The target is the mRNA interferase MazF from Bacillota: MKSKNYYKEYKRGQVVYVDFGWKPNGVQGFIRPAVVVSADASNHCRAPQVTVCPLSSKLKDIKVHVKINPLDVNGLHLHKISDFMPEDMQTVSKSAIRGHIGYITVASNVMEEIDKSLITQLSLWETAKKLVREELLHGESKEEKIC

The starting design is a 94-residue minibinder: GLTLEVEVEANDPDVHADVLLVEEDNSVYVNIEAEDGEPVQVEVNLEEREPGSSPDHFKIDREVDKGNFHVKIKIERKGKKVKVKVKVKRLKKQ

Here is the predicted structure of the unmutated complex.
């Protein structure tokens, strides 16, 4: 089979324009900026979809929202402080992505805050703590055998 | 890529506007939200520039009513710089 579908690759932390009402018939919906939150392994060139969370310049005092300052994005065109909204997480077709804005910078703590926001939104804190504790116990056991 | 500079003026403190420059669409989108309503989006395709102007040096003026808003959009491009001025008036529906 020589015919294979290839799609653009996207990176976790990439900020893009997404048409959240996109239909296959080409009717335009409503375009917003959004942050790619799916893993890089899931965003590869053979995957037709990515998972994103939208940004809104209508700021709200909601605990799980993360404030994204334009200075936190190393690209052009984001010009207002915005809320990252994990409660509006959506998996979208790559065909709904209308453009590239930039990337959340490695120098900022914003990706860490996004990670915490996602863990909170999905109720994963206790599972994450359990997995880390299990890894530390196994690591301590291996270190003791060196002696 | 193109740089974007935005100025927004609204006659109502509960009205927020955001400007998106989507180069792949050759368009500017203006997203307008009020505290208690559905968001509204206005698209201006940059090919709507005046005839005879160059694609990298032009001005566009657009004025439209959409939803509960009267929207004036001025776009100016000079080389790689795009400046968008938006004035939003909330109509007397409330």
């Amino acid at each position: 089979m020589k015919s294979k579908n290839y799609y653009k690759e996207y990176k976790r932390g990439q900020v893009v324009y997404v048409d959240f009402g996109w239909k296959p018939n080409g009717v335009q919906g409503f375009i917003r900026p959004a942050v790619v939150v799916s893993a890089d392994a899931s965003n590869h060139c053979r995957a037709p979809q990515v998972t994103v969370c939208p940004l809104s310049s209508k700021l709200k005092d909601i605990k799980v929202h993360v404030k994204i300052n334009p200075l936190d994005v190393n690209g052009l065109h984001l010009h207002k402080i915005s809320d990252f909204m994990p409660e509006d997480m959506q998996t979208v077709s790559k065909s709904a992505i209308r453009g590239h804005i930039g990337y959340i910078t490695v120098a900022s703590n914003v990706m860490e805050e996004i990670d915490k926001s996602l863990i909170t939104q999905l109720s994963l804190w206790e599972t994450a703590k359990k997995l880390v504790r299990e890894e530390l116990l196994h690591g301590e056991s291996k270190e003791e055998k060196i002696c | 890529g193109l740089t974007l500079e935005v100025e927004v003026e609204a006659n109502d403190p509960d009205v927020h506007a955001d400007v998106l420059l989507v180069e792949e669409d050759n368009s500017v989108y203006v997203n307008i939200e009020a505290e208690d309503g559905e968001p509204v989006q206005v698209e201006v395709n940059l090919e709507e520039r005046e005839p005879g102007s160059s694609p990298d040096h032009f001005k566009i003026d657009r004025e439209v009513d959409k939803g509960n808003f009267h929207v004036k959009i001025k776009i100016e491009r000079k080389g790689k710089k795009v400046k968008v001025k938006v004035k939003v008036k909330r109509l007397k529906k409330q």

The binder's second strand lies across a patch formed by the target's Tyr17, Ile31 and Pro33, with the target's Phe30 and Arg98 nearby. It also reaches target loops bearing Ser57 and Lys58, and His77, His79 and Lys80. All structures and binding effects described here are predictions, not experimental measurements. Substitutions are always in the binder, and each variant is made from the running best.

The first variant changes Gly1 to Val and Glu35 to Asp. Gly1 grazes the target's Leu76, and Glu35 makes a backbone hydrogen bond with the target's Lys58. Our model suggests that the pair has little effect on recognition. Val1 remains peripheral, and although Asp35 forms a salt bridge with Lys58, the starting design stays the running best.

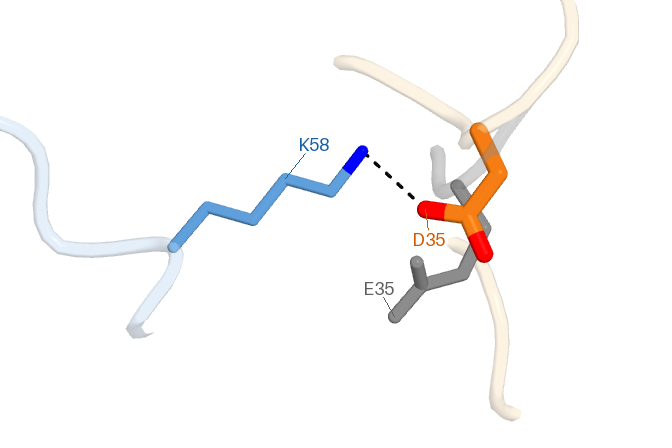
Glu35 to Asp beside the target's Lys58, with the old side chain gray, the new one orange and target residues blue. Only one of the repeated predictions is pictured each time, with dashes for its possible hydrogen bonds; the description keeps to bonds found in a majority of the models.

Next come Leu20 to Glu and Glu43 to Ser. Leu20 rests on the target's Tyr17, Ile31 and Pro33, while Glu43 brushes the target's Gln28. After these substitutions, the binder is predicted to hold on more loosely than the running best. It adopts another pose, with Glu20 only skimming the target's Lys2 and Ser43 out of contact. A carboxylate probably suits the hydrophobic patch poorly, though either change could contribute.

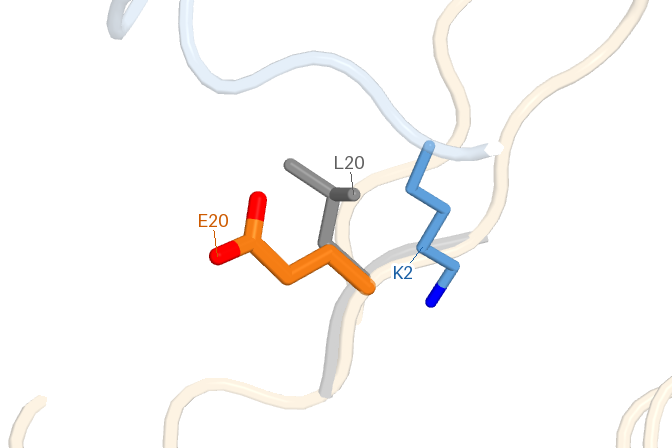
Leu20 to Glu near the target's Lys2, with the old binder overlaid on the new pose.

Leu20 to Gly, on its own, removes the side chain from that same patch. Our calculations indicate that this strongly disfavors complex formation, and no reliable pose emerges. Glycine leaves the patch uncovered and may also loosen the binder's strand.

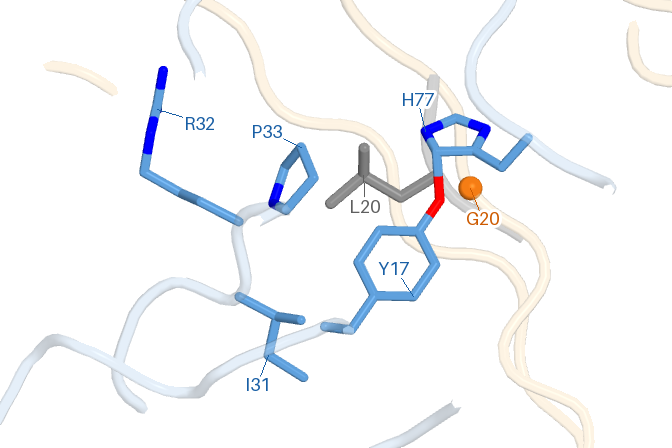
Leu20 to Gly among the target's Tyr17, Ile31, Arg32, Pro33 and His77.

Another variant combines Leu4 to Tyr, Leu20 to Tyr and Asn31 to Val. Leu4 leans on the target's His77, Leu20 covers the patch, and Asn31 touches the target's Phe30 and hydrogen-bonds to the backbone of its Ile31. With these changes, predicted affinity rises, and this becomes the running best. Tyr4 lies against the target's His77 and His79, hydrogen-bonding to that loop and to the target's Tyr17. Tyr20 keeps the leucine's partners, while Val31 gives up the hydrogen bond. The binder's His16 and Asp18 now bond to the target's Ser57, and Asp18 trades the target's His79 for a salt bridge with its Lys80. The broad aromatic rings plausibly help, but the credit cannot be divided.

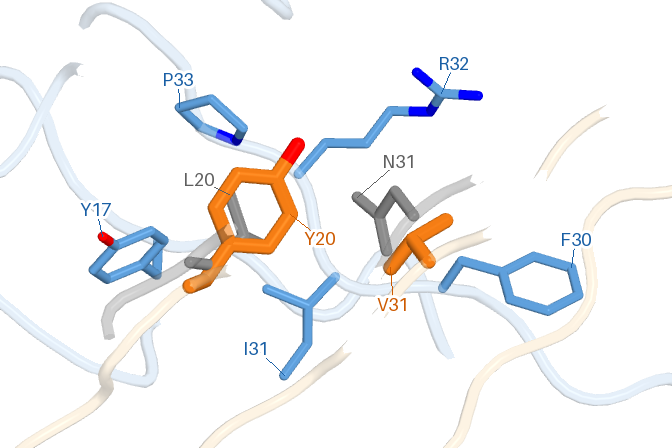
Leu20 to Tyr and Asn31 to Val with the target's Tyr17, Phe30, Ile31, Arg32 and Pro33.

On this new background, Val6 to Leu, Asp18 to Glu and Tyr20 to Ile come together. Val6 contacts the target's His79, Asp18 engages its Ser57 and Lys80, and Tyr20 covers the patch. The model suggests that the combination severely hinders recognition, leaving no dependable pose. Each substitution preserves hydrophobicity or charge, so side-chain shape and reach may matter at one or more of these positions.

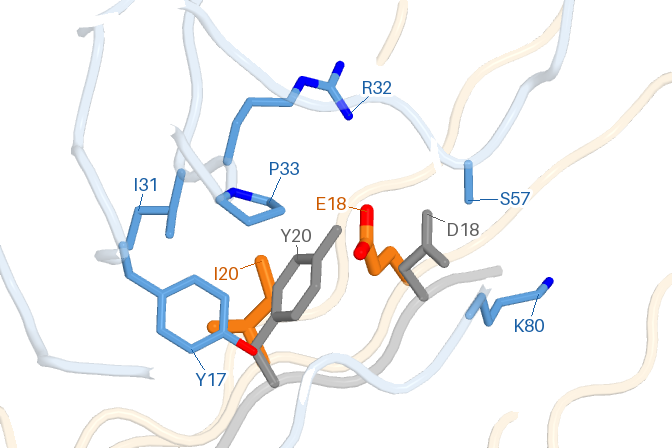
Tyr20 to Ile and Asp18 to Glu with the target's Tyr17, Ile31, Pro33, Ser57 and Lys80.

Glu35 to Arg reverses the charge of a loop residue that now has no lasting contact with the target. Afterward, the modelled binder grips more loosely than the running best. The pose shifts, yet Arg35 finds no partner either. The contacts do not explain the loss, though repulsion from the target's Lys58 is conceivable.

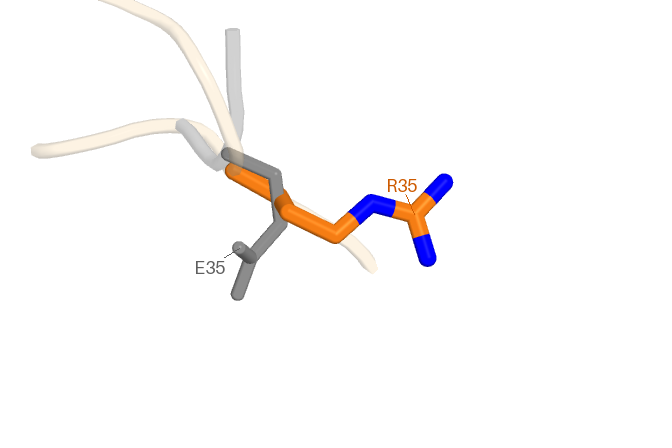
Glu35 to Arg, with the old binder overlaid on the new pose and no target residue close enough to draw.

Asn11 to Asp alters another loop residue that stays clear of the target. The calculations indicate that this is about neutral toward complex formation. Asp11 is equally detached, presumably leaving its charge in solvent, and the running best is unchanged.

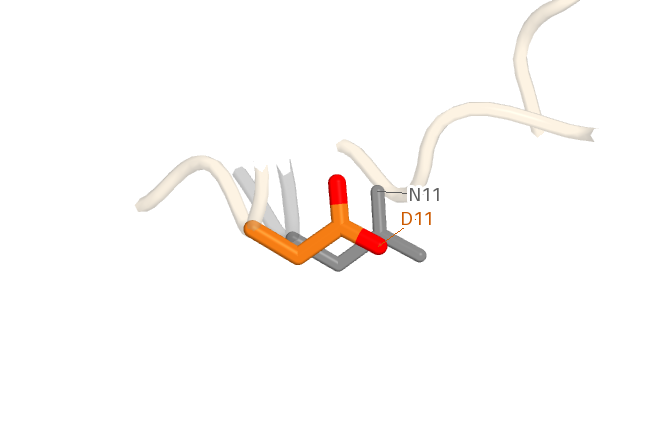
Asn11 to Asp, with no target residue close enough to draw.

Ala17 to Ile, Glu23 to Gln and Tyr29 to Glu are then combined. Ala17 makes a backbone hydrogen bond with the target's Lys80, Glu23 grazes its His77, and Tyr29 rests on its Ile31 and bonds to its Arg98. With this set, the expected affinity falls steeply, and the binder cannot be placed with confidence. Crowding at position 17 or loss of the ring at 29 could be responsible.

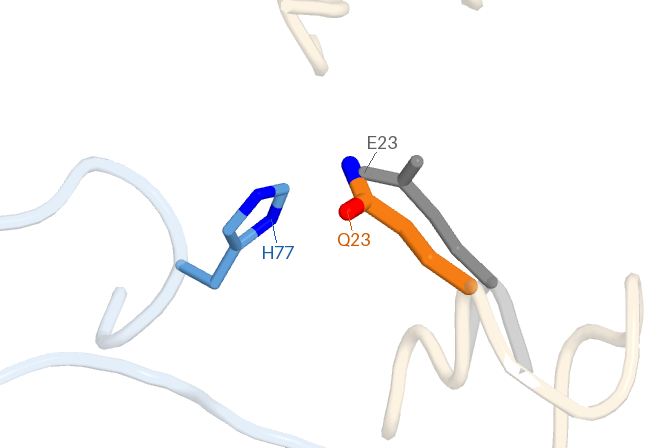
Glu23 to Gln beside the target's His77, with the variant overlaid on the earlier pose.

The next pair is Leu2 to Gln and Val22 to Asp. Leu2 has a backbone hydrogen bond with the target's His77, and Val22 nestles against its Tyr17 and Arg98. Our model suggests that the pair greatly impairs recognition, and it gives no convincing pose. Even beside an arginine, aspartate may be a poor replacement for valine, which favors strands and offers the tyrosine ring a nonpolar surface. Gln2 may share the blame.

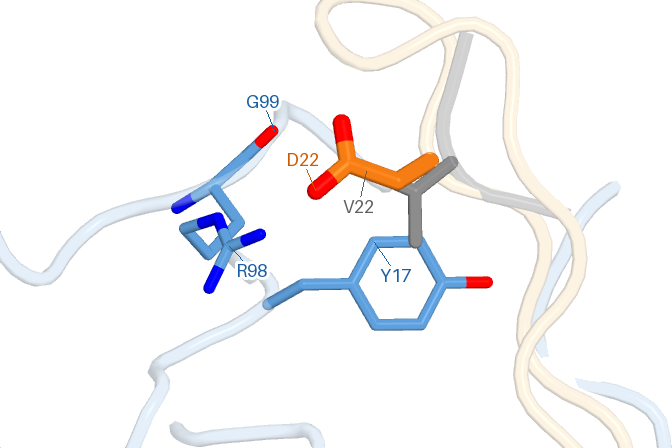
Val22 to Asp by the target's Tyr17, Arg98 and Gly99, with the variant overlaid on the earlier pose.

Asp25 to Met and Lys93 to His both fall in loops. Asp25 forms a salt bridge with the target's Arg98, whereas Lys93 is away from the interface. After these substitutions, the binder is predicted to hold on more tightly, and both are carried forward. Met25 lies against Arg98, the binder's Tyr29 loses its hydrogen bond to that arginine, and His93 makes no steady contact. Arginine has a hydrocarbon stem and a flat face, and covering these may be worth more than an exposed ion pair.

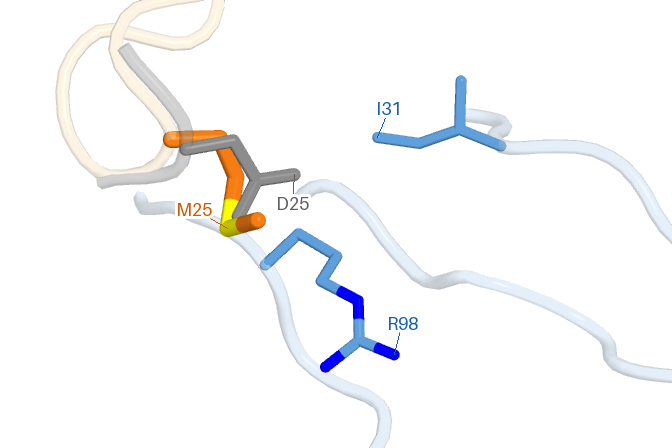
Asp25 to Met with the target's Ile31 and Arg98.

Glu33 to Asp shortens a side chain in the third strand that pairs with the target's Lys58. Our calculations indicate little effect on complex formation, so Glu33 stays. Aspartate keeps the salt bridge, probably because the flexible lysine can accommodate either length.

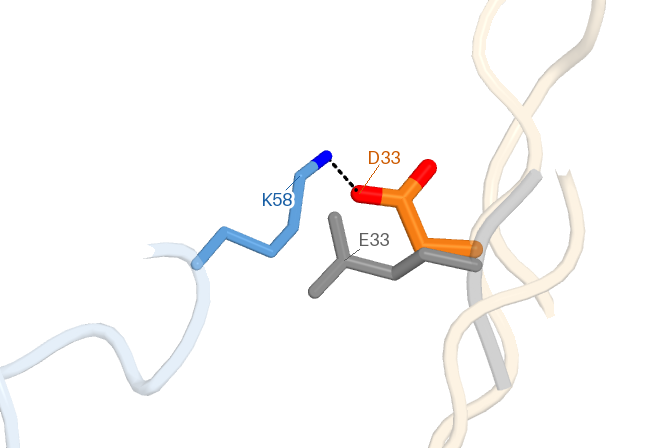
Glu33 to Asp beside the target's Lys58.

Tyr20 to His, Val22 to Ala and Glu24 to Ser follow together. Tyr20 covers the patch, Val22 touches the target's Tyr17 and Arg98, and Glu24 lies on its Gly99 and bonds to the backbone of its His100. With these smaller residues, computed affinity drops sharply. His20 keeps the patch contacts and adds a hydrogen bond to the backbone of the target's Ile31, while Ser24 keeps the backbone bond but leaves Gly99. Ala22 loses Arg98, and the binder's Met25 moves from Arg98 to the target's Tyr17. The extra hydrogen bond apparently cannot make up for thinner nonpolar packing.

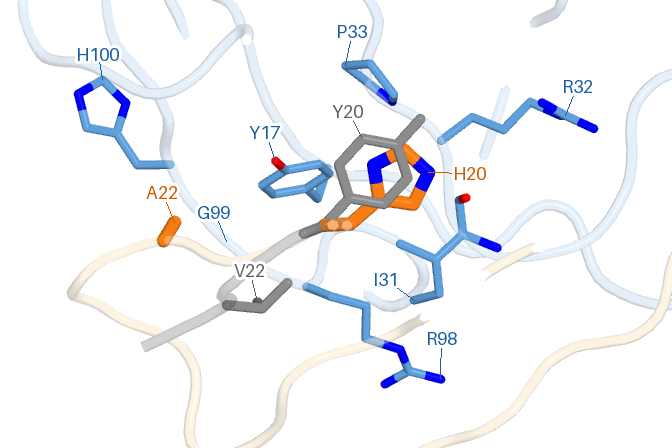
Tyr20 to His and Val22 to Ala with the target's Tyr17, Ile31, Pro33, Arg98 and His100.

Another variant changes Tyr4 to Gly, Leu21 to Met and Val40 to Glu. Tyr4 lies against the target's His79 and shares a backbone hydrogen bond with it, Leu21 brushes the target's Tyr17, and Val40 has no regular partner. The model suggests that these changes hinder recognition. Gly4 only grazes His79, Met21 lightly touches the target's Tyr17 and His77, and Glu40 stays out of contact. Losing the tyrosine is the likeliest cause, though it is not isolated.

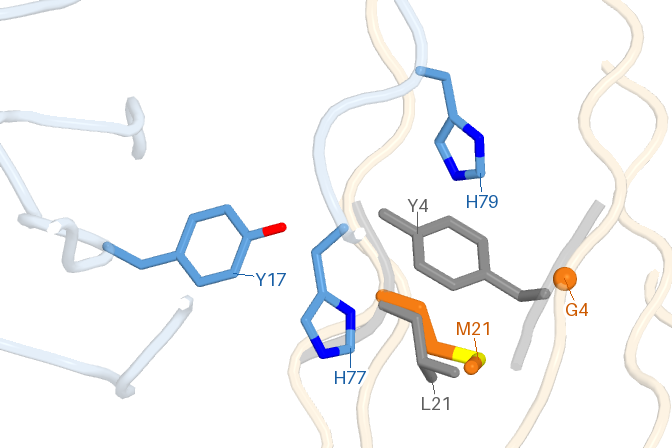
Tyr4 to Gly and Leu21 to Met with the target's Tyr17, His77 and His79.

Glu33 to Lys reverses the charge facing the target's Lys58. After this substitution, the predicted hold is looser than that of the running best. The salt bridge disappears, and the binder's His16 also lets go of the target's Ser57 and Lys58, although Glu23 gains contact with the target's His77. Since aspartate is tolerated here, negative charge appears to be what this position needs.

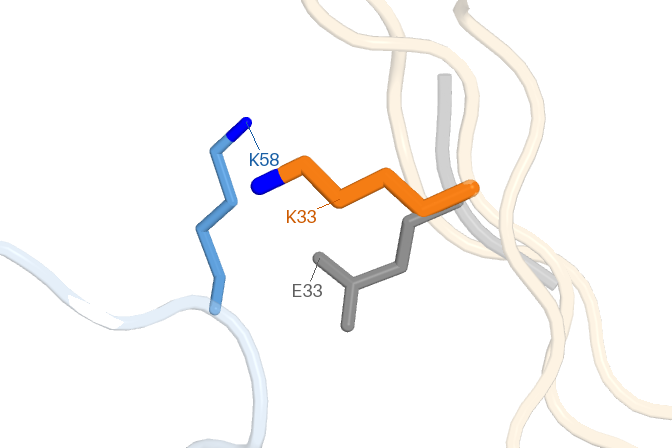
Glu33 to Lys beside the target's Lys58.

Ala17 to Arg, Leu21 to Ile and Glu23 to Phe are tried as a group. Ala17 has its backbone bond with the target's Lys80, Leu21 skims the target's Tyr17, and Glu23 makes no persistent contact. The calculations indicate that the group heavily disfavors complex formation, with no trustworthy pose. Both variants that enlarge Ala17 fare badly, hinting at limited room, but both also change position 23.

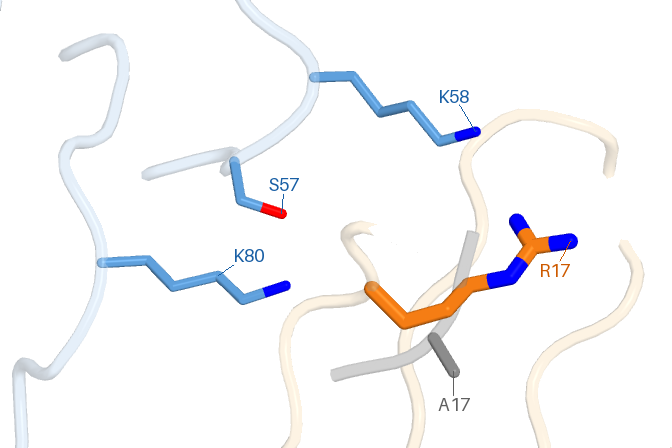
Ala17 to Arg near the target's Ser57, Lys58 and Lys80.

His16 to Gln, Tyr20 to Gln and Gln41 to Trp alter separate parts of the interface. His16 engages the target's Ser57 and Lys58, Tyr20 covers the patch, and Gln41 rests on the target's Phe30 while bonding to the backbone of its Ile31. With these substitutions, predicted affinity falls a long way, and the pose is unresolved. A polar residue at 20 is again suspect, but tryptophan could also disrupt the fit at 41.

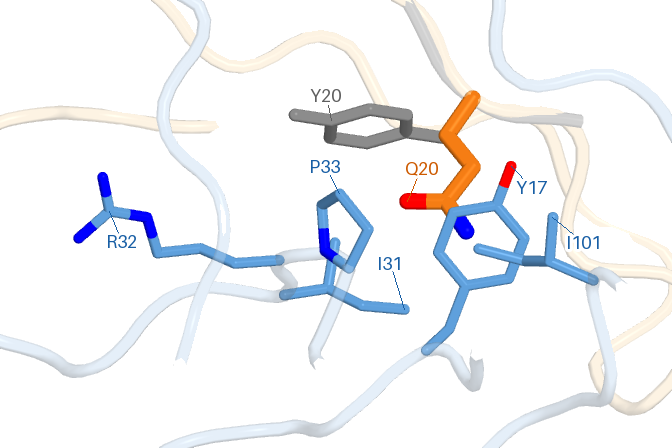
Tyr20 to Gln by the target's Tyr17, Ile31 and Pro33, with the variant overlaid on the earlier pose.

Val6 to Pro changes a first-strand residue that by now has no steady contact with the target. Our model suggests that this enhances recognition, and it becomes the running best. Pro6 settles against the target's His79. Proline often disrupts strands, but here its compact ring may fix the backbone where it can meet the histidine.

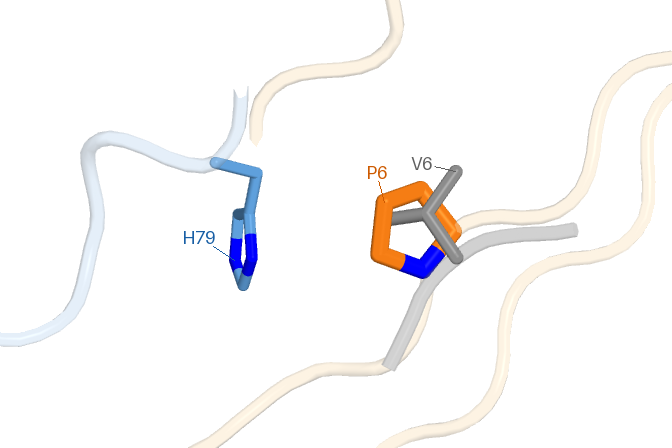
Val6 to Pro beside the target's His79.

His93 to Lys restores the original residue at a position away from the interface. Afterward, the binder is expected to hold on about as tightly as the running best, so His93 stays. Lys93 finds no partner either, which points to Met25 as the source of the gain when the two arrived together.

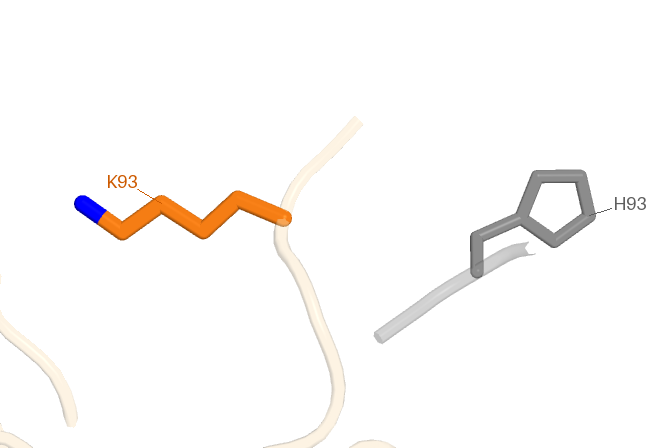
His93 to Lys, with the old binder overlaid on the new pose and no target residue close enough to draw.

The best design overall carries Tyr4, Pro6, Tyr20, Met25, Val31 and His93. It is predicted to bind far better than the starting design, with a confidently modelled interface.

Its sequence is: GLTYEPEVEANDPDVHADVYLVEEMNSVYVVIEAEDGEPVQVEVNLEEREPGSSPDHFKIDREVDKGNFHVKIKIERKGKKVKVKVKVKRLKHQ

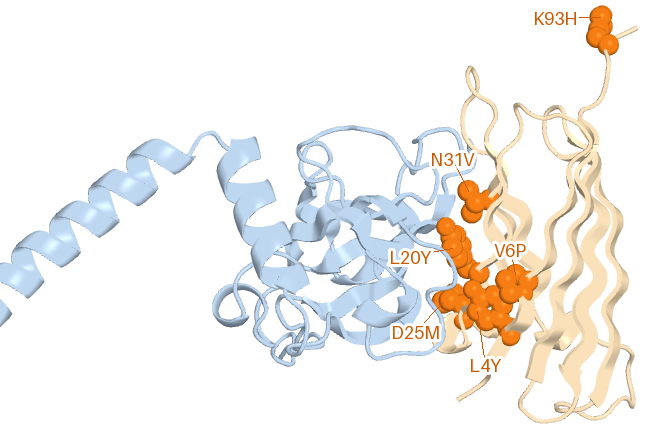
The final complex, with the target pale blue, the binder pale orange and side chains that differ from the start as orange spheres.

The predictions favor a substantial hydrophobic side chain at binder position 20, leucine or tyrosine, over the target's Tyr17, Ile31 and Pro33. Glycine there is very costly, and variants with charged, more polar or beta-branched replacements all lose ground, although they carry other changes too. Beside this patch, the binder's Val22 and Met25 offer nonpolar surface to the target's Arg98, and its Tyr4 and Pro6 set rings against the target's loop bearing His77 and His79.

Around that core, the predictions favor an acid at binder position 33 for the target's Lys58. On weaker evidence, they favor keeping the binder's His16, Ala17 and Asp18 along the target's Ser57 and Lys80, and its Tyr29 and Gln41 by the target's Ile31 and Phe30. They argue against positive charge at binder positions 33 and 35, and against shrinking the nonpolar contacts or trading them for polar ones.